Side-chain preferences of a nanobody designed against a minor tail protein

The starting design is a 122-residue nanobody, modelled against a largely helical patch of its target, a minor tail protein, with CDR3 supplying most of the contacts. All structures and effects on binding are computational predictions, not measurements.

Target sequence: MKLDTRSATERAKLDIANLWSGGHIGLHTAQWGYKVVEQLFTPDTVYASIAPDNGDLTFYWRGGDRSVHLDLFSDKTCWMAATRPGKRFKHYSRDGEIADWMRDELADFSAAIEAANPNWREQEL

Starting nanobody: EVQLLESGGGLVQPGGSLRLSCAASGFTFTTLAMSWVRQAPGKGPEWVSGISASGSTTYYADSVKGRFTISRDNSKNTLYLQMNSLRAEDTAVYYCAKLTYDSSINDLIEYRGQGTLVTVSS

A model of the two together, with the target as the first chain:
């Protein structure tokens, strides 16, 4: 079994650079993406799916009946929405800074994934 | 020291072909996505093409799609741009580029070489 030793931070940075090289995002969006990843992600953060959205950057996490969606905009703002059992869909205002509630939502998601699948980090390269 | 050195430019007639090379050194080339950017006289830079670190995924601006081919040889630390069916509007200085961290501004920059001039005479 081969383990992917890259953190969610390292993988996100590689994905952002690939999107930049492909002309899907510009330099300013790449800069904002790197800053957000460095300020928001922790060693326990589950791997994100990352895609461009008309020049902006979208992060998406899904596990079972839980999800987190984070949009980054070229004006250096972002917003986050999350769903989970027993809680209605949250809508969050745009924010120019990474706030504690964003960290809490992503940490809650990651903890739930860890509990359900403690081997989520064990992926082949 | 990071270096990107473009070569292979020159004067060519419309409809002709050129192959540009970008020799890379001073960083781990095989782990980085790369792009080609061009700048026509008196105009701003224009993204042309990009390629993933492994070379498995390639991207093209609409203006060059079907005429240009990006590739890389990771064993030689070299990026290539094959340009076919050249047109007068392809005249520009061509640069290879990558993202790099610049500590003086504490942020990413688009790092590019000195460029190679392609002139397509009408």
């Amino acid at each position: 079994m081969k383990l992917d030793t890259r953190s969610a931070t390292e993988r996100a940075k590689l994905d952002i650079a690939n999107l930049w090289s492909g002309g899907h995002i510009g330099l300013h969006t790449a800069q904002w993406g790197y800053k957000v990843v460095e300020q928001l992600f922790t060693p326990d953060t589950v791997y994100a799916s990352i895609a461009p959205d008309n020049g902006d950057l979208t992060f998406y996490w899904r596990g079972g009946d839980r999800s987190v969606h984070l949009d980054l905009f070229s004006d250096k703002t972002c917003w986050m929405a999350a769903t989970r059992p027993g809680k209605r869909f949250k809508h969050y205002s745009r924010d120019g800074e990474i706030a504690d509630w964003m960290r809490d939502e992503l940490a809650d998601f990651s903890a739930a994934i860890e509990a359900a699948n403690p081997n989520w980090r064990e992926q082949e390269l | 020291e990071v270096q990107l050195l473009e070569s292979g430019g020159g004067l060519v007639q419309p409809g002709g072909s050129l192959r540009l090379s970008c020799a890379a050194s001073g960083f781990t080339f095989t782990t980085l996505a790369m792009s080609w950017v061009r700048q026509a006289p008196g105009k701003g830079p224009e993204w042309v093409s990009g390629i993933s670190a492994s070379g498995s995924t390639t991207y093209y601006a609409d203006s060059v799609k079907g005429r240009f081919t990006i590739s890389r040889d990771n064993s030689k630390n070299t990026l290539y741009l094959q340009m076919n069916s050249l047109r007068a509007e392809d005249t520009a200085v061509y640069y290879c580029a990558k993202l790099t961290y610049d500590s003086s501004i504490n942020d990413l920059i688009e790092y590019r070489g000195q460029g190679t001039l392609v002139t397509v005479s009408s």

Residues are numbered sequentially along each chain, not by an antibody scheme. In CDR3, Ala97, Leu99 and Glu110 gather around target Trp20, while Asp107 and Leu108 meet target Gln31. Framework Trp47 hydrogen-bonds to the backbone of target Ser21 and covers target Gly22 and Gly23. Ala33 of CDR1 rests on target Asn18.

The first mutant is Ser52Asn/Tyr59His/Ile109Ser. In CDR2, Ser52 grazes target Asn18 and Tyr59 lies against target Gly22 and His24; in CDR3, Ile109 just reaches target Leu27. The mutant ranks higher and becomes the running best. His59 keeps only the Gly22 contact, the other new residues remain marginal, and binder Ala33 leaves Asn18. These contacts do not explain the gain, and no single mutation can take the credit.

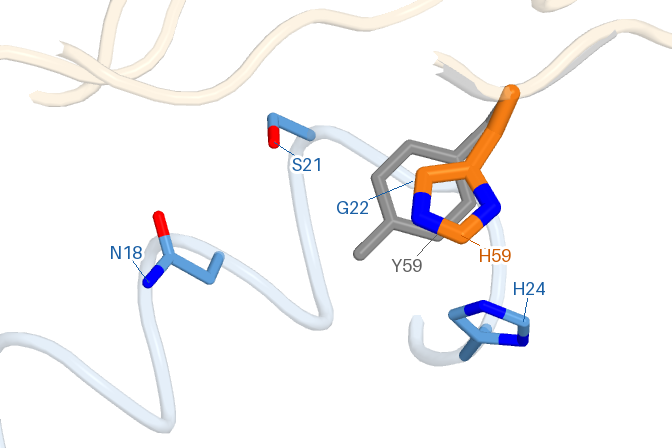
Tyr59His, with the old side chain gray, the new one orange, and target Asn18, Ser21, Gly22 and His24 blue. In every panel, a dashed line is a polar contact in that particular model; a bond that most other predictions lack is treated as absent in the text.

Met34Phe/His59Val/Leu108Phe alters all three loops. Met34 of CDR1 brushes target Ser21, His59 meets target Gly22, and Leu108 nestles among target Ala30, Gln31 and Tyr34, its backbone hydrogen-bonded to Gln31. This is a far poorer predicted binder, with no reliable placement on the target. Either phenylalanine may cause crowding, but their effects cannot be separated from the loss of histidine.

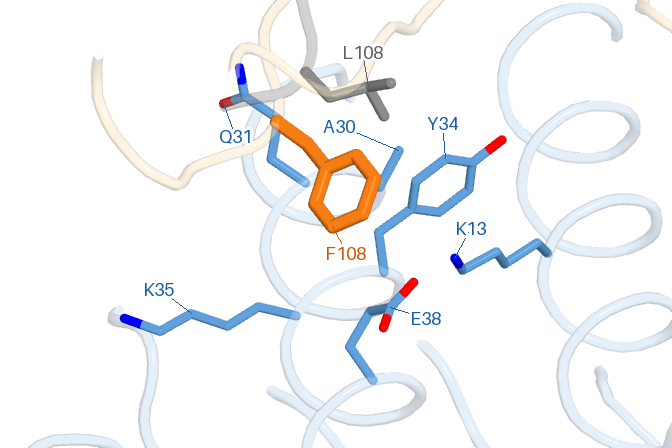
Leu108Phe with target Lys13, Ala30, Gln31, Tyr34, Lys35 and Glu38.

Glu110Arg replaces a CDR3 glutamate that hydrogen-bonds to target Trp20 and lies against both that residue and target Leu27. The mutant comes out far behind in the prediction, and its position is uncertain. A carboxylate can accept a hydrogen bond from the indole NH, so the longer, positive arginine probably fails to complement this site.

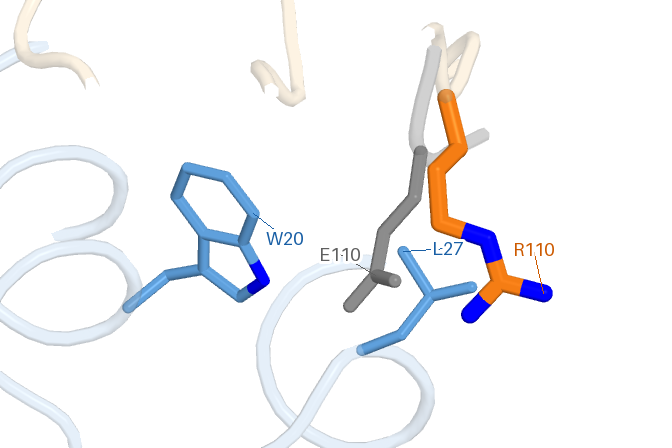
Glu110Arg overlaid on the earlier pose, with target Trp20 and Leu27.

In Asn52Asp/His59Tyr/Ser109Phe, the outgoing histidine sits on target Gly22, while Asn52 and Ser109 lightly touch target Asn18 and Leu27, respectively. The combination ranks far lower. Tyr59 regains target His24 and the other two stay peripheral, but the running best's salt bridge from binder Asp107 to target Lys35 disappears, as does the hydrogen bond from Glu110 to target Trp20. An indirect disturbance of CDR3 may account for the drop.

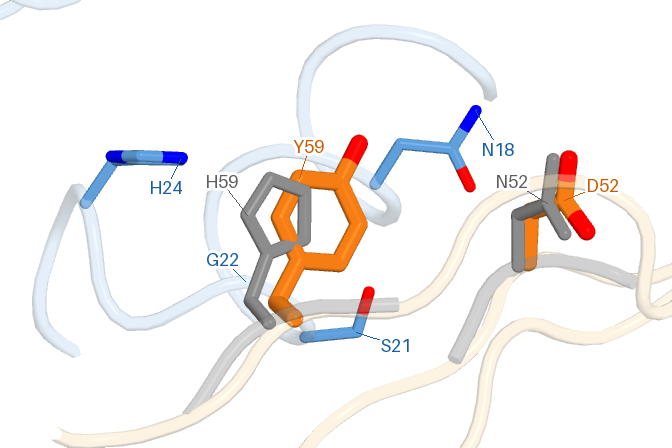
His59Tyr and Asn52Asp with target Asn18, Ser21, Gly22 and His24.

Ser35His/Leu108His/Glu110Tyr changes two partners of target Trp20, Ser35 in CDR1 and Glu110, together with the leucine beside target Ala30, Gln31 and Tyr34. It underperforms severely in silico, giving no dependable complex. Added rings may crowd the tryptophan, and the mutant also gives up both the carboxylate and leucine's nonpolar surface.

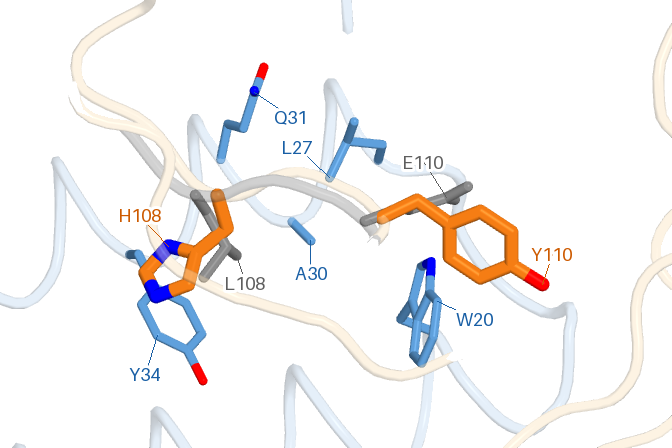
Leu108His and Glu110Tyr overlaid on the earlier pose, with target Trp20, Leu27, Ala30, Gln31 and Tyr34.

Ile51Ser/His59Leu lies within CDR2, where Ile51 skims target Ser21 and His59 contacts target Gly22. By the score, it is greatly inferior. Ser51 remains marginal, Leu59 adds target His24, and binder Ala33 returns to target Asn18. Extra contacts thus need not help; losing the polar imidazole, or isoleucine's support of the fold, may outweigh them.

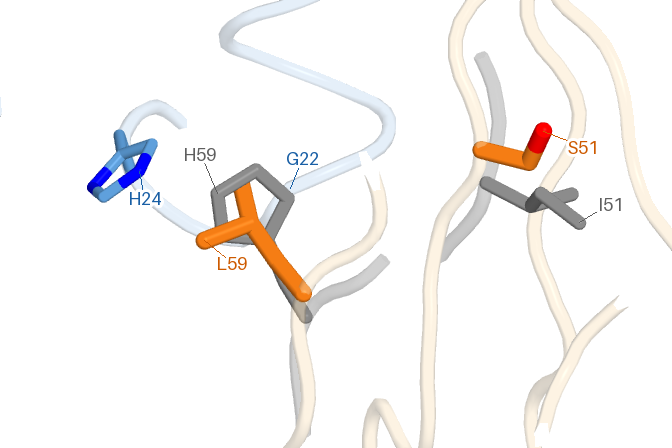
His59Leu and Ile51Ser with target Gly22 and His24.

Met34Asp/Lys98Tyr exchanges residues with only glancing contacts, Met34 with target Ser21 and Lys98 of CDR3 with target Trp20. The mutant comes out ahead in the prediction, and both mutations are carried forward. Asp34 grazes Trp20 and Ser21, and Tyr98 grazes Trp20. Elsewhere, binder Ala33, His59 and Tyr101 gain contacts with target Trp20, Ser21 and Tyr34, respectively, although the Asp107 salt bridge is lost. The benefit plausibly comes from the loops settling differently.

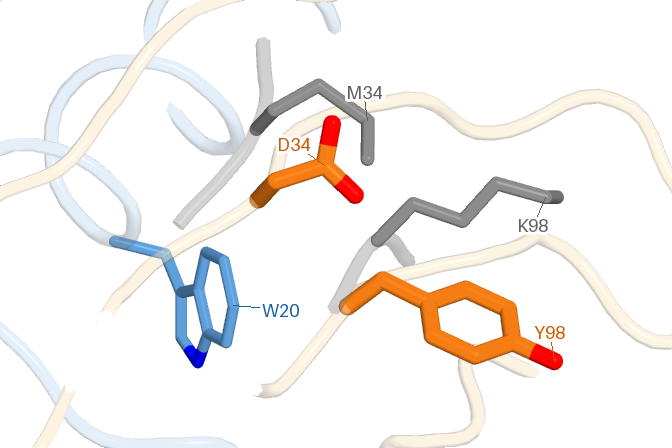
Met34Asp and Lys98Tyr with target Trp20.

Leu32Met/Ile51Thr/Ser109Tyr involves Leu32 of CDR1, at the edge of target Ala17 and Tyr34, and residues that just reach target Ser21 and Leu27. It ranks about level with the running best and is not retained. Met32 additionally brushes target Leu14, Thr51 and Tyr109 stay marginal, and binder Ala33 gains target Ala17. These peripheral positions appear tolerant, although opposing effects could cancel.

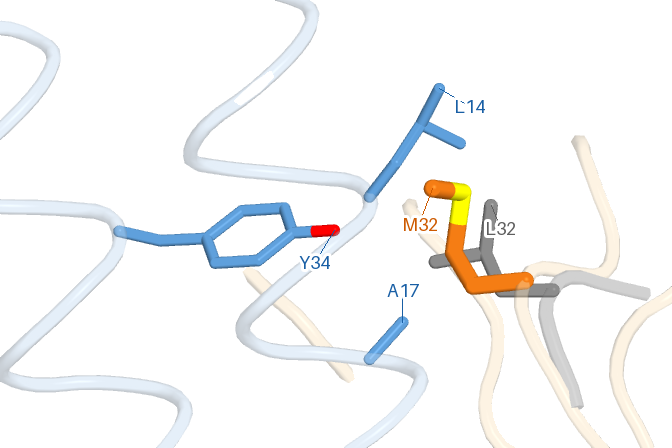
Leu32Met with target Leu14, Ala17 and Tyr34.

Ala33Leu/Glu110Leu places leucine at two positions bordering target Trp20, where Glu110 also supplies its hydrogen bond and meets target Leu27. The result is a much poorer predicted binder that cannot be placed with confidence. Hydrophobicity alone seems insufficient here: Leu33 needs more room than alanine, and the Leu110 side chain cannot hydrogen-bond.

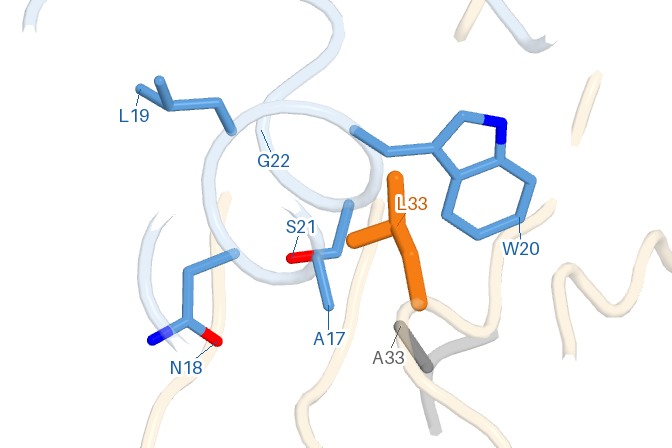
Ala33Leu overlaid on the earlier pose, with target residues Ala17 through Gly22.

Leu99His changes the CDR3 leucine lying against target Ala17 and Trp20. This mutant ranks far lower, and no trustworthy arrangement emerges. A methyl group and an indole ring make a largely nonpolar surface, where histidine would probably shed water without finding partners for its ring nitrogens.

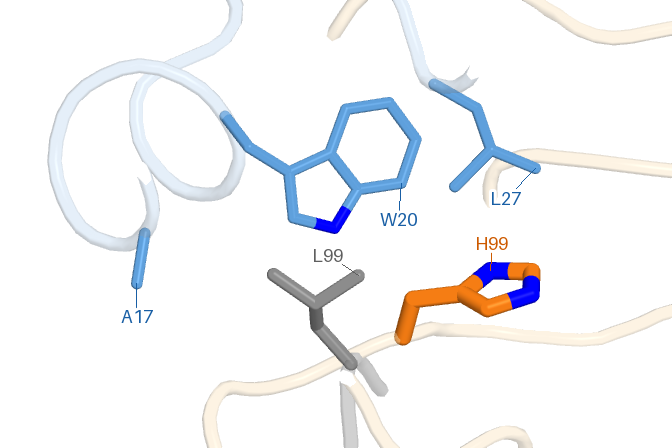
Leu99His with target Ala17, Trp20 and Leu27.

Tyr98Lys restores the original residue where tyrosine only skims target Trp20. It outperforms the running best in silico and takes its place. Lys98 makes the same faint contact, so the interface offers no explanation. The design now differs from the first mutant only by Met34Asp, which shows that the aspartate is favorable in this background without the tyrosine.

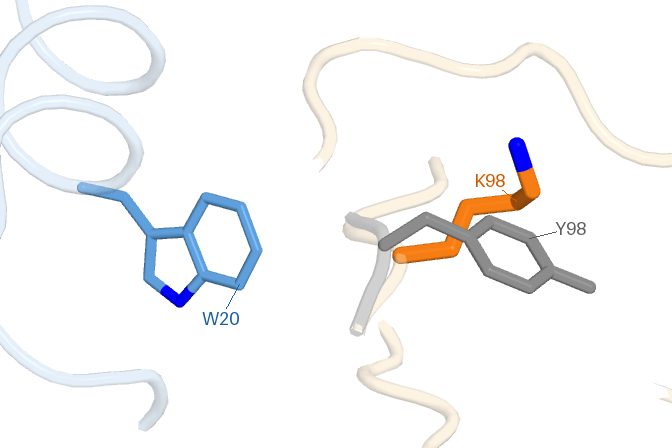
Tyr98Lys with target Trp20.

Leu108Gln puts an amide in place of the leucine contacting target Ala30, Gln31 and Tyr34. The mutant is inferior by the score. Gln108 still touches Ala30 and Tyr34, keeps the backbone bond to Gln31 and adds a hydrogen bond to the Ala30 backbone. However, packing against Gln31 is lost, along with the bond from binder Glu110 to target Trp20, and the new bond apparently does not compensate.

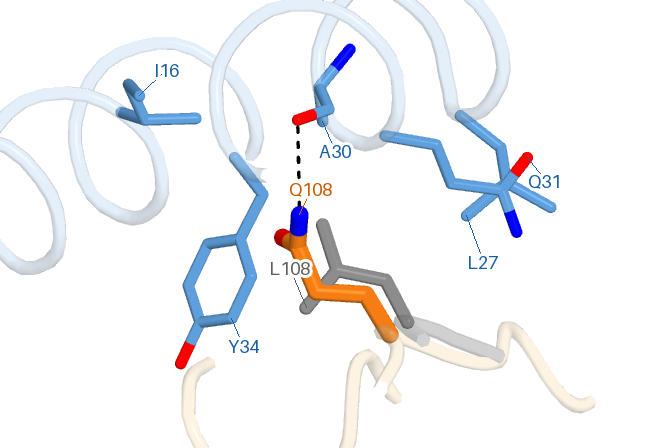
Leu108Gln with target Ile16, Leu27, Ala30, Gln31 and Tyr34.

Gly50Asp adds a side chain to a CDR2 glycine in slight contact with target Ser21. It falls far behind in the prediction, leaving the complex poorly defined. Glycine probably leaves room for the target to approach, whereas aspartate would put both bulk and charge into that space.

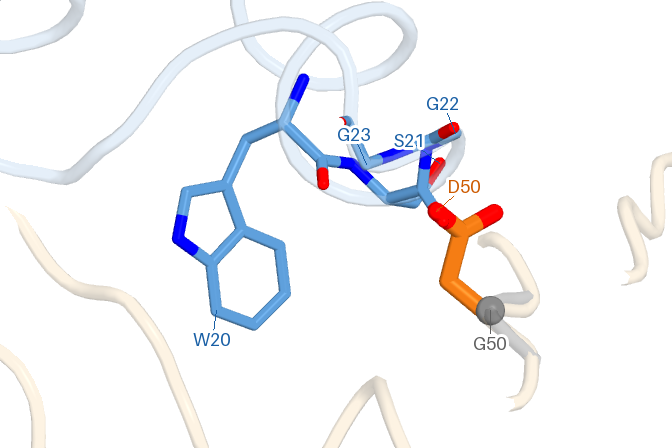
Gly50Asp overlaid on the earlier pose, with target Trp20, Ser21, Gly22 and Gly23.

In Asp34Met/His59Tyr/Ser109Val, the outgoing Asp34 grazes target Trp20 and Ser21, His59 rests on target Ser21 and Gly22, and Ser109 brushes target Leu27. The mutant ranks much lower. Met34 and Val109 make only faint contacts, and Tyr59 trades Ser21 for target His24. The Asp107 salt bridge returns, but binder Ala33 leaves Trp20, Tyr101 leaves target Tyr34, and Glu110 loses its hydrogen bond. These contacts with aromatic residues seem to matter more than the salt bridge.

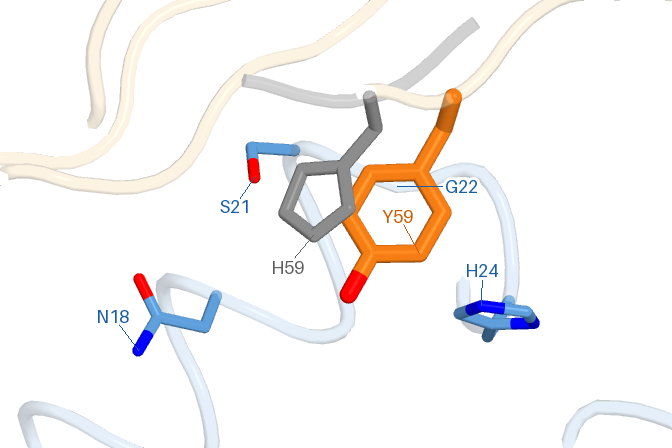
His59Tyr with target Asn18, Ser21, Gly22 and His24.

Leu32Ile/Ile51Asn/Leu108Trp alters Leu32, now resting on target Tyr34, Ile51 at the margin of target Ser21, and Leu108 among target Ala30, Gln31 and Tyr34. It underperforms in silico. Trp108 spreads across target Lys13, Ile16, Ala17, Ala30 and Tyr34, keeping the backbone bond to Gln31 but not the packing there. Ile32 loses Tyr34 and merely grazes Ala17, while Asn51 stays marginal. The broad indole may fit less well, or the accompanying mutations may mask a benefit.

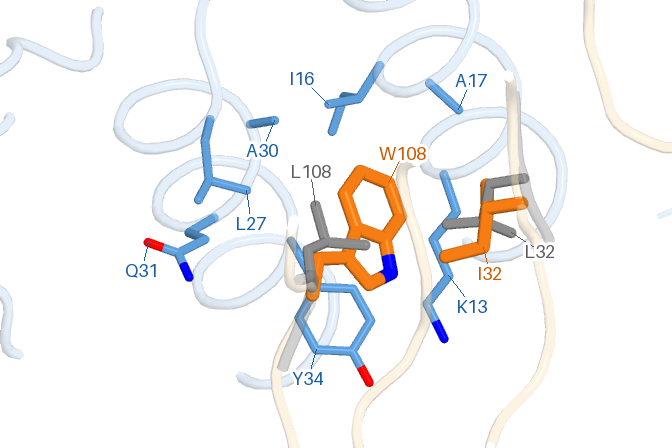
Leu108Trp and Leu32Ile with target Lys13, Ile16, Ala17, Leu27, Ala30, Gln31 and Tyr34.

Ala33Gln/Gly50His enlarges the alanine against target Trp20 and the glycine near target Ser21. It is far inferior by the score and has no reliable pose. As in the other mutants at these positions, lack of room is a reasonable inference, although neither mutation is isolated here.

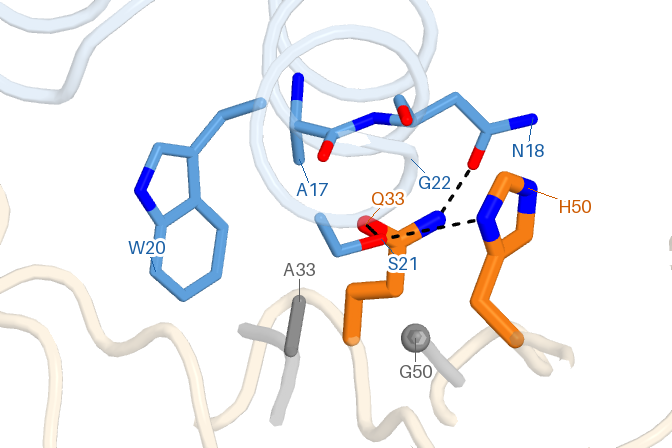
Ala33Gln and Gly50His with target Ala17, Asn18, Trp20, Ser21 and Gly22.

Gly50Arg/Leu108Ile changes the same glycine near target Ser21 and shifts the branch point of the side chain against target Ala30, Gln31 and Tyr34. The prediction puts it far behind, without a dependable placement. Acidic, aromatic and basic replacements of Gly50 all accompany large losses, suggesting that size matters more than charge; Ile108 may also contribute.

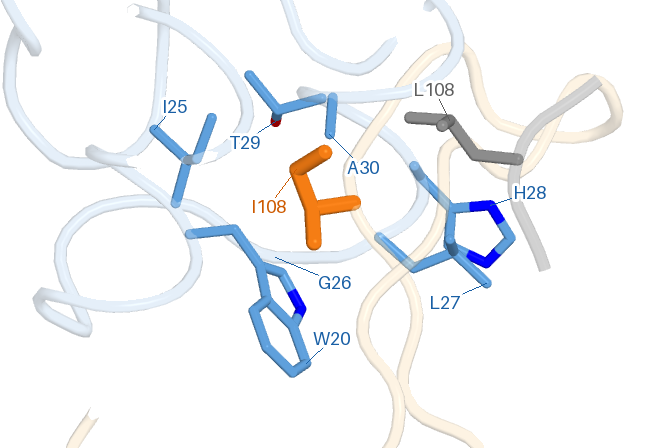
Leu108Ile overlaid on the earlier pose, with target Trp20 and residues Ile25 through Ala30.

Leu32Val/Tyr101Asp replaces a CDR1 residue and a CDR3 residue that both lean on target Tyr34. The mutant is a far poorer predicted binder, and its contacts cannot be assigned confidently. Shortening the leucine and exchanging a ring for a carboxylate probably strips nonpolar cover from Tyr34, though each mutation's share is unknown.

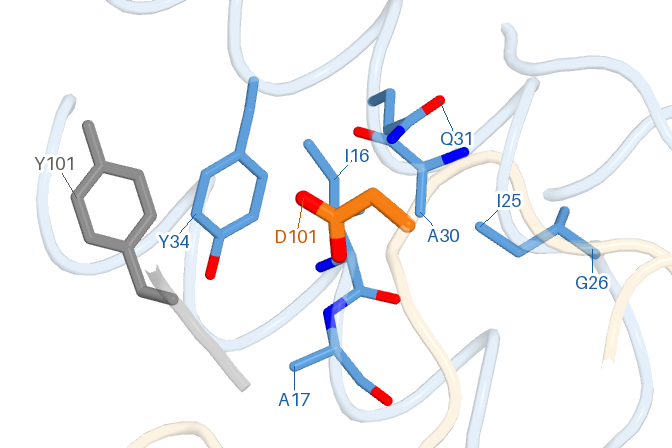
Tyr101Asp overlaid on the earlier pose, with target residues including Ala30, Gln31 and Tyr34.

The best design overall is the one produced by the Tyr98Lys reversion, which carries Met34Asp/Ser52Asn/Tyr59His/Ile109Ser relative to the start. It ranks far higher than the starting nanobody, and its interface is predicted with confidence.

Final nanobody: EVQLLESGGGLVQPGGSLRLSCAASGFTFTTLADSWVRQAPGKGPEWVSGINASGSTTHYADSVKGRFTISRDNSKNTLYLQMNSLRAEDTAVYYCAKLTYDSSINDLSEYRGQGTLVTVSS

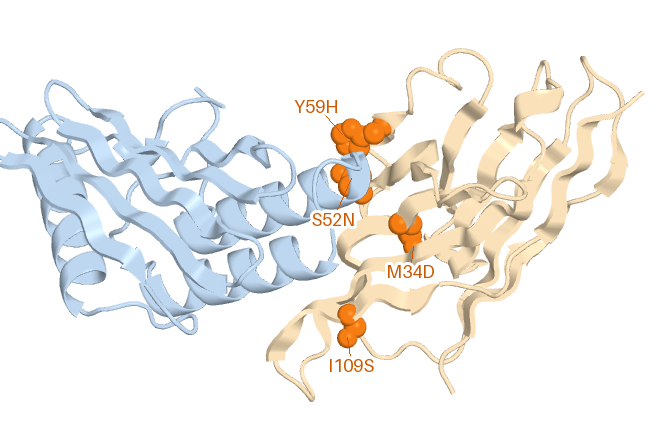
The final complex, with the target pale blue, the binder pale orange, and side chains that differ from the start as orange spheres.

The predictions favor a binder that closely surrounds target Trp20, with small residues at 33, 35 and 97, nonpolar leucine at 99 and a hydrogen-bonding glutamate at 110. Around target Tyr34 they favor the nonpolar surfaces of Leu32, Tyr101 and Leu108, the last also meeting target Ala30 and Gln31. Target Ser21 and Gly22 are covered by Trp47, which remains untested, and His59, which is preferred but only assessed alongside other mutations. Glycine suits position 50, while aspartate at 34 and lysine at 98 appear to help indirectly. The predictions discourage bulk at 50 and probably 33, polar replacements at 99 and 108, and changes that gain contacts elsewhere at the expense of the hydrogen bond to target Trp20.